# Reshaping a minibinder against ribosomal protein eL27y

The target is eL27y, a protein of the large ribosomal subunit of Arabidopsis thaliana. Its site spans strands and loops, where nonpolar side chains lie among polar and positively charged ones.

Target sequence: MVKFLKQNKAVILLQGRYAGKKAVIIKSFDDGTSDRRYGHCLVAGLKKYPSKVIRKDSAKKTAKKSRVKCFIKLVNYQHLMPTRYTLDVDLKEVATLDALKSKDKKVTALKEAKAKLEERFKTGKNRWFFTKLRF

Starting minibinder, 92 residues: SEKKRLLKEIEKVLLEIIKRAGVDTKEYKKEIKKFIKKMKKFSEKRLKRILRMLKIARAVVEDKELFLVLREPLRKAVAAINDKDFFGDDDD

At the start, the binder's helix 3 rests on target I12, L14, A19, G20, M81, L133 and F135. Helix 4 meets target M1, F4, M81 and P82, and the acidic tail reaches target R17 and K73.

Every structure and binding effect described here is computed, not measured. Each design makes one or more swaps in the baseline, the best binder so far.

## Helix 3 and the flanking contacts

The first design is E65L/L66A/D90Y. In helix 4, E65 grazes target R84 and L66 grazes target P82 and R84, while D90 in the tail has no steady partner. If these swaps go ahead, the baseline is predicted to be matched as a binder, so it stays. The variant cannot be placed reliably on the target, leaving its contacts unknown.

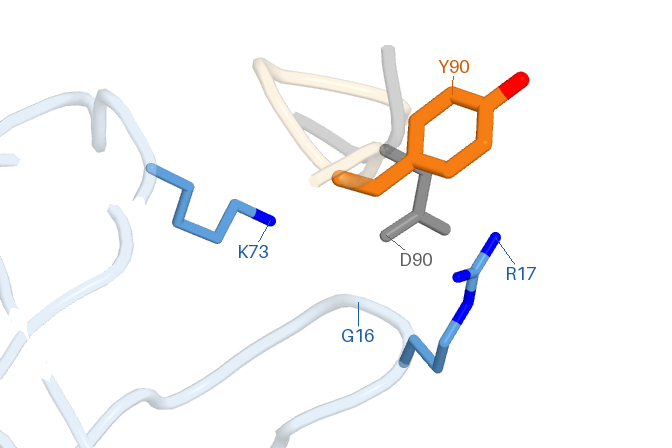
D90Y with target G16, R17 and K73; close-ups show the old side chain in gray, the new in orange and target residues in blue. The close-ups each come from a single predicted structure, whose polar contacts are dashed; a bond that most other predictions lack is treated as absent in the text.

A57G removes a helix 3 methyl group that rests on target M81. This binder is expected to bind less avidly than the baseline and is dropped. No dependable pose emerges, but glycine plausibly costs both nonpolar contact and helix stability.

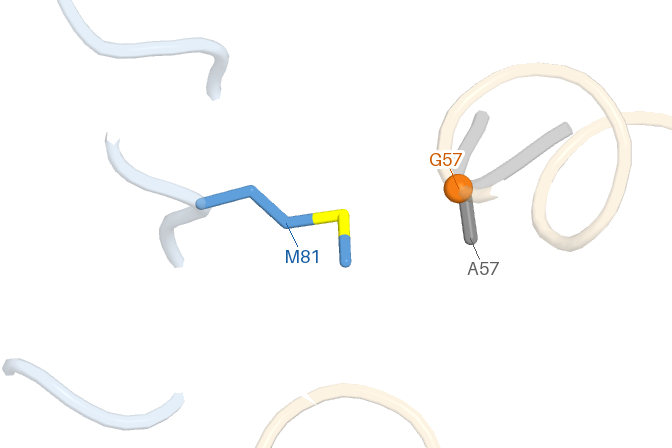
A57G beside target M81.

T25I/A57G/K84E repeats that swap beside target M81, adding changes at helix 2 and loop positions that lack steady target contact. When these are introduced, predicted binding is weakened, and the baseline stands. The pose is again uncertain, and A57G is the likely cause, given its effect alone.

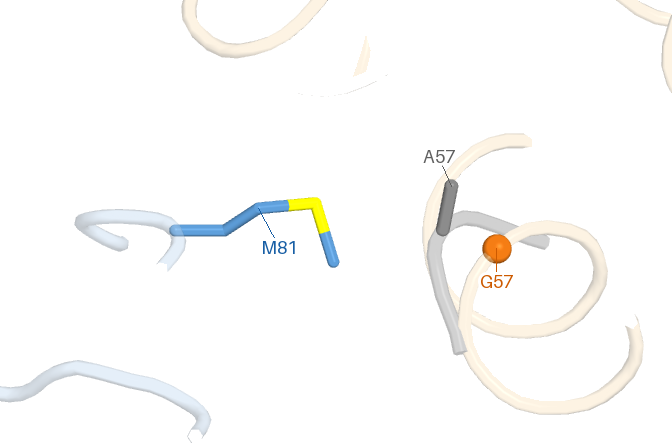
The A57G swap of T25I/A57G/K84E, with target M81.

D89L replaces a tail aspartate that only brushes target G16 and K73. Relative to the baseline, it is predicted to bind about the same and is not kept. Its placement is unresolved, but the charge at 89 seems to contribute little here.

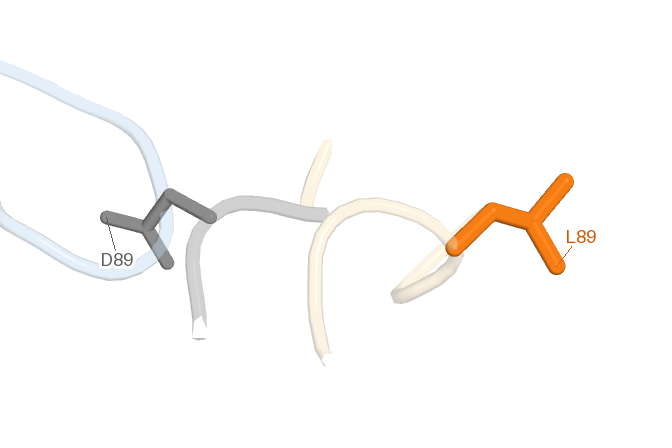
D89L, with the old binder overlaid on the new pose and no target residue close enough to draw.

## Helices 3 and 4 around target M81 and L14

The binder is next changed by L66Q/V69E/L70F, all in helix 4. L66 grazes target P82 and R84, V69 rests on target F4, and L70 lies against target M81 and P82. What follows is a large predicted enhancement of binding, and this becomes the baseline.

Q66 hydrogen-bonds to the backbone of target P82, and E69 to that of target M1 while still touching F4. F70 covers target M1 as well as M81 and P82, although binder D63 loses its salt bridge to target R84. The broader ring and the backbone bonds may seat the helix better, but this design cannot separate their effects.

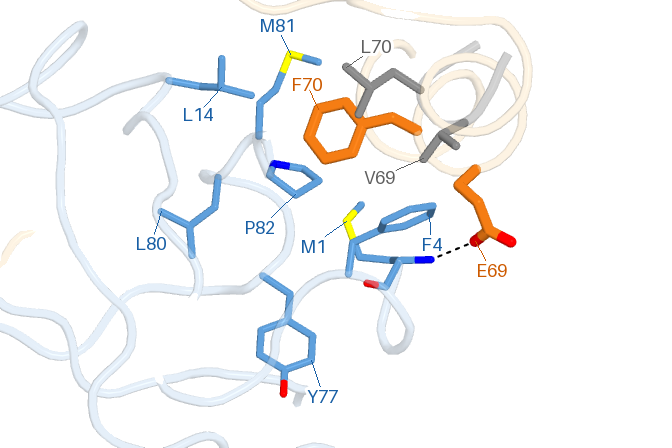
L70F and V69E among target M1, F4, L14, Y77, L80, M81 and P82.

R52L/V60W/E65Q alters R52, which lies on target F135, V60, which sits on target I12 and M81, and E65, which now pairs with target K3 and touches F4. For this variant, computed binding strength shrinks, so it is set aside. L52 and W60 keep those partners, and W60 adds a hydrogen bond to the backbone of target P82. However, Q65 has no steady contact and binder F70 leaves target M81. Crowding by tryptophan or the lost salt bridge could be responsible.

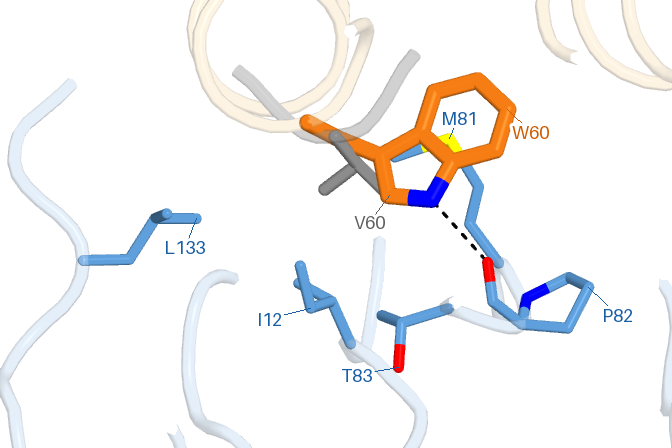
V60W with target I12, M81, P82, T83 and L133.

E69V restores valine where glutamate bonds to the backbone of target M1 and touches F4. If it goes ahead, the baseline is expected to be equalled, so E69 stays. Valine still meets target F4 but cannot make the side-chain hydrogen bond. That bond appears dispensable, which points to L66Q, L70F or both as the source of the earlier gain.

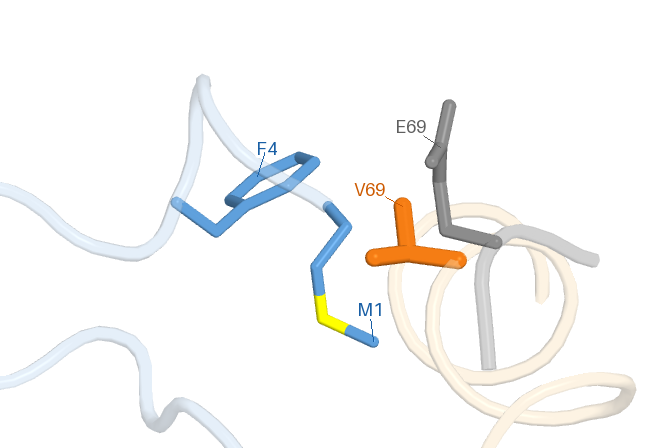
E69V beside target M1 and F4.

M53F puts a ring in place of the helix 3 methionine resting on target L14. This binder should, by prediction, bind less avidly than the baseline, and M53 is retained. F53 still reaches target L14, but the pose shifts and binder I56 loses target L14 and A19. A flexible chain probably fits here more easily than a rigid ring.

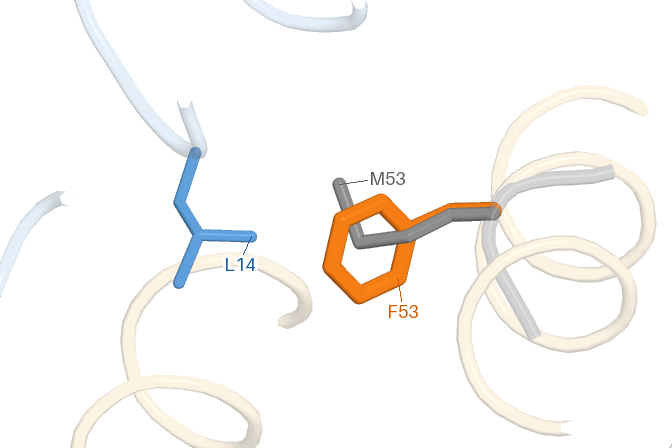
M53F with target L14, the old binder overlaid on the new pose.

## The edges near target F135 and R17

In A59E/Q66D/F87W, the original A59 sits against target L133 and F135, Q66 bonds to the backbone of target P82, and F87 lies on target G16 and R17. When these swaps are introduced, modelled binding is greatly weakened, and they are discarded. There is no trustworthy pose to inspect. One plausible cost is forcing a charged glutamate against the nonpolar side chains that alanine touches.

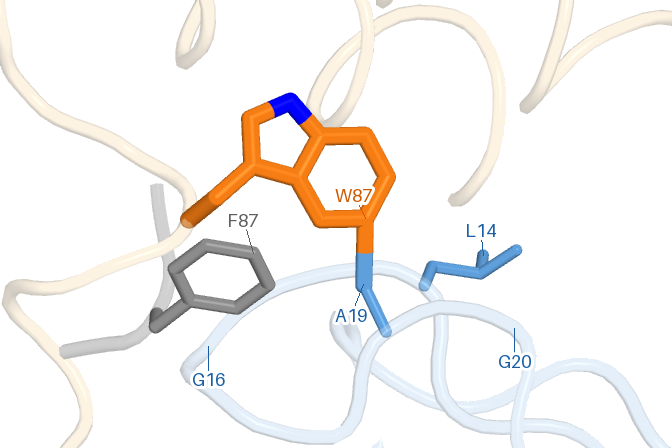
F87W with target L14, G16, A19 and G20, the old binder overlaid on the new pose.

K55F/E62Q/F86Y changes K55, which touches target F135, the loop residue E62, salt-bridged to target R84, and F86, which skims target Q15 and G16. Relative to the baseline, it is predicted to bind far worse and is dropped. F55 keeps target F135, Y86 hydrogen-bonds to target R17, and Q62 trades the salt bridge for a bond to the backbone of target R84. Losing the charge pair may matter, but helix 3 contacts also rearrange, so the cause is unclear.

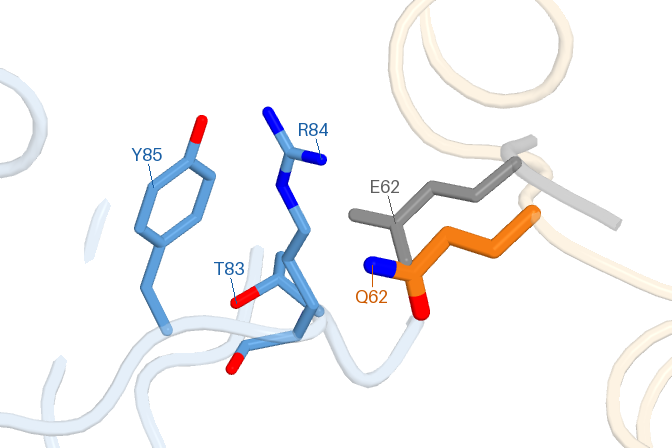
E62Q beside target T83, R84 and Y85.

The binder is then changed by R52K, at a helix 3 position resting on target F135. The prediction is no net effect on binding, so arginine stays. Lysine keeps that contact, suggesting that either long, positive side chain serves.

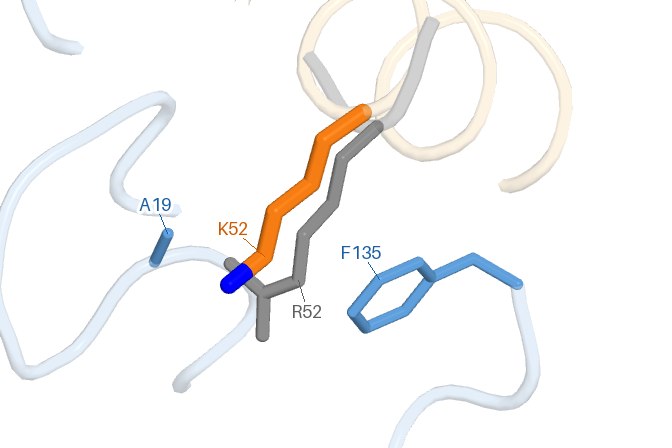
R52K with target A19 and F135.

## Helix 4, the tail and the supporting helices

P73K replaces a helix 4 proline that touches target M1. For this variant, predicted binding strength grows greatly, and it becomes the baseline. Binder K73 lies along target L14, Q78 and M81 and hydrogen-bonds to the backbone of target Y77. In the tail, F86 gains contact with target Q78 and bonds through its backbone to target H79.

Lysine probably suits this spot because its carbon chain can cover nonpolar surface while its amine reaches a backbone carbonyl. Removing proline, which lacks a backbone NH, may also steady the helix.

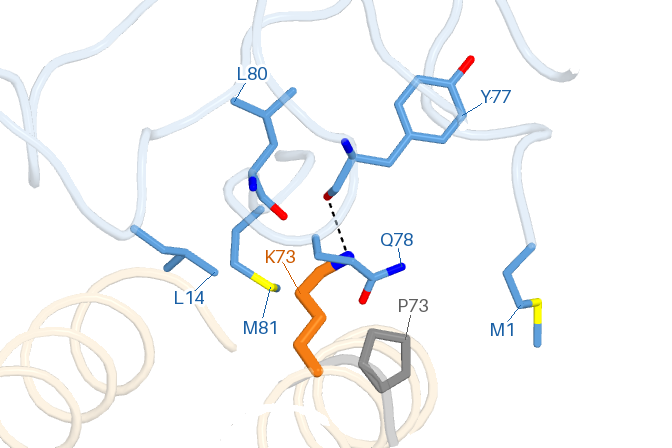
P73K among target M1, L14, Y77, Q78, L80 and M81.

I50V/Q66M/F86Y alters I50, a helix 3 residue with no steady target contact, Q66, now only grazing target M81, P82 and T83, and F86, on target Q78 and H79. If these swaps go ahead, the baseline is predicted to be matched, so it remains. M66 settles on target M81 and Y86 adds a bond to the backbone of target Q78. Losses elsewhere, including binder V60 leaving target M81, may offset these gains.

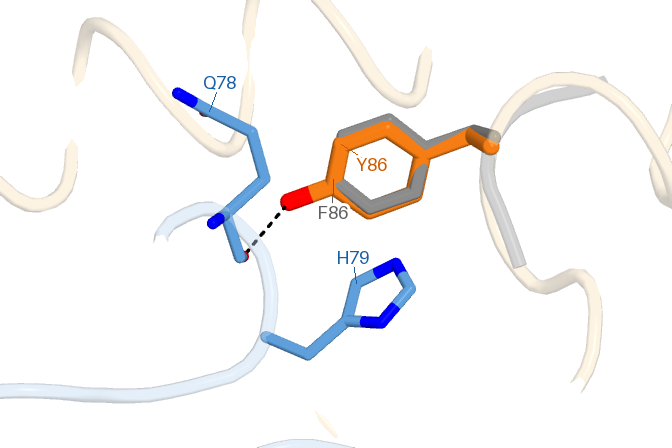
F86Y beside target Q78 and H79.

K4E/I17V/R46T changes residues in helices 1 and 3 that have no steady hold on the target. This binder is expected to bind about as avidly as the baseline and is not adopted. The new residues make no steady contact either, which likely explains the tolerance.

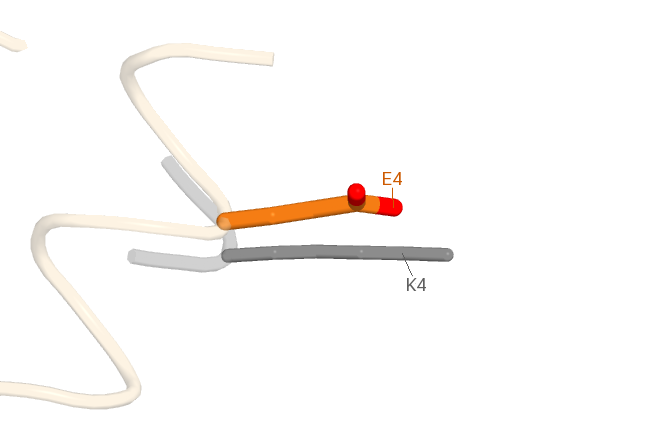
K4E, with no target residue close enough to draw.

Q66M/K76Q/F86M involves Q66, lightly touching target M81 to T83, K76 in helix 4, brushing target Q78, and F86, on target Q78 and H79. When it is introduced, computed binding is essentially unchanged, and the baseline holds. M66 rests on target M81 and Q76 on target Q78. M86 loses the ring's packing but keeps the bond to target H79, which uses the binder's backbone and so need not depend on a ring.

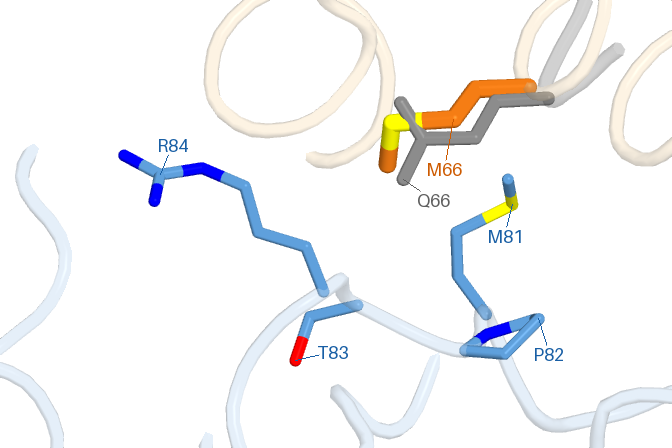
Q66M with target M81, P82, T83 and R84.

R52N/M53W/Q66V replaces R52, now on target A19, M53, on target L14, and Q66, skimming target M81 to T83. Relative to the baseline, it is predicted to bind far worse and is rejected. N52 and V66 make only glancing contact, W53 stays on target L14, and binder K73 loses target Q78. As with M53F, a ring at 53 may fit poorly, though the other swaps could share the blame.

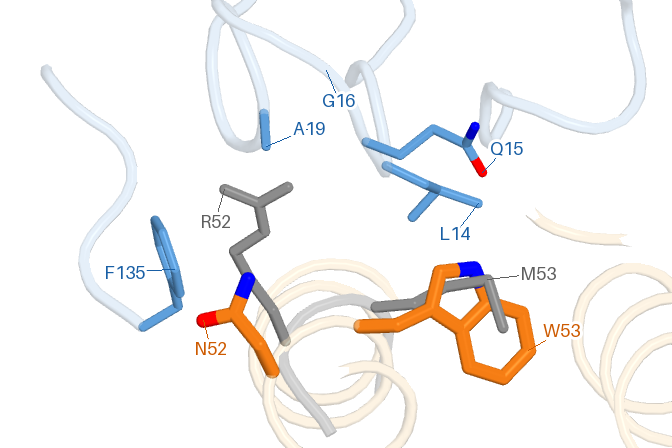
R52N and M53W with target L14, Q15, G16, A19 and F135.

## The tail along target Q15 and H79

The binder is changed by E72S/F86W/F87W. E72 in helix 4 has no steady partner, F86 lies on target Q78 and H79, and F87 touches target Q15 and bonds to it through its own backbone. A slight predicted enhancement of binding follows, making this the baseline.

W86 spans target Q15 and Q78 and keeps its backbone bond to target H79. S72 just reaches target Q78, W87 has no steady contact, and binder R49 gains a hydrogen bond to target Q15. The wider ring at 86 may help, but its effect is not isolated.

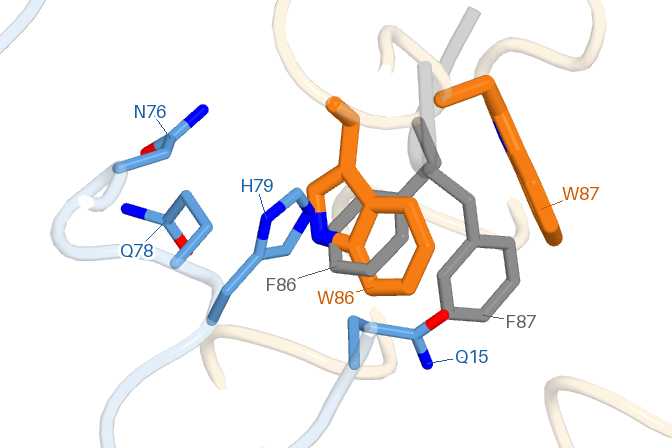
F86W and F87W with target Q15, N76, Q78 and H79.

E65V/W86Y/D90L alters E65, paired with target K3 and touching F4, and W86, on target Q15 and Q78. It also replaces D90, which now rests on target V75 and hydrogen-bonds to target H79 and the N76 backbone. For this variant, predicted binding strength persists at about the same level, so the baseline stays. V65 disengages, Y86 lies on target Q78 and H79, and L90 meets target Q15, G16 and H79 while bonding backbone to backbone with target R17. The new packing may compensate for the lost polar contacts.

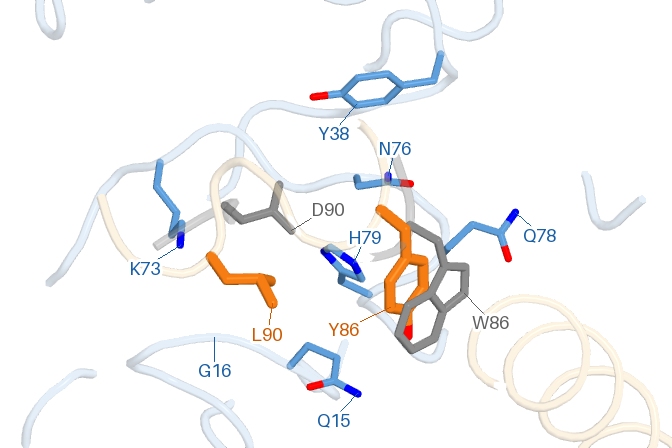
D90L and W86Y with target Q15, G16, Y38, K73, N76, Q78 and H79.

## The interface as a whole

The best design carries L66Q/V69E/L70F/E72S/P73K/F86W/F87W. It is predicted to bind far better than the start, with a confidently modelled interface.

Its sequence: SEKKRLLKEIEKVLLEIIKRAGVDTKEYKKEIKKFIKKMKKFSEKRLKRILRMLKIARAVVEDKEQFLEFRSKLRKAVAAINDKDWWGDDDD

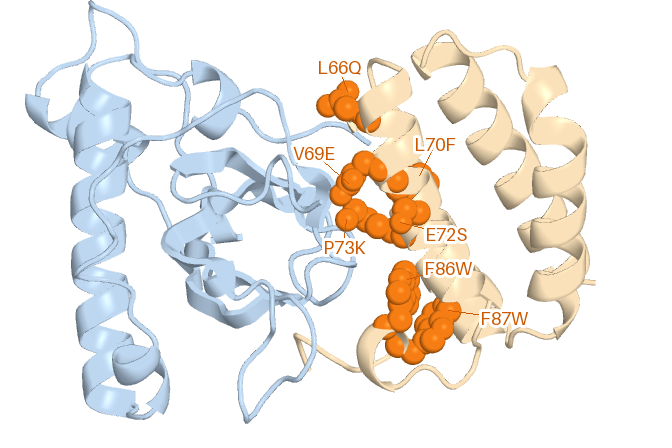
The final complex, with the target pale blue, the binder pale orange and side chains that differ from the start as orange spheres.

The predictions favor a nonpolar helix 3 face of modest bulk: flexible M53 on target L14, I56 across target L14, A19, G20 and F135, small A59 against target L133 and F135, and V60 on target I12 and M81. On helix 4, the clearest preference is for lysine over proline at binder position 73, combining packing with hydrogen bonds to the backbone of target Y77 and L80. Aromatic F70, on target L14 and M81, is favored in company with Q66.

Around this center, binder E62 and E65 pair with target R84 and K3, though the latter pairing appears replaceable. Tail position 86 holds target H79 through its backbone and accepts several large side chains.

The predictions argue against glycine at binder position 57 and an aromatic ring at 53. Less certainly, because these swaps come only in groups, they also discourage a negative charge at 59, a bulky ring at 60 and loss of the acid at 62.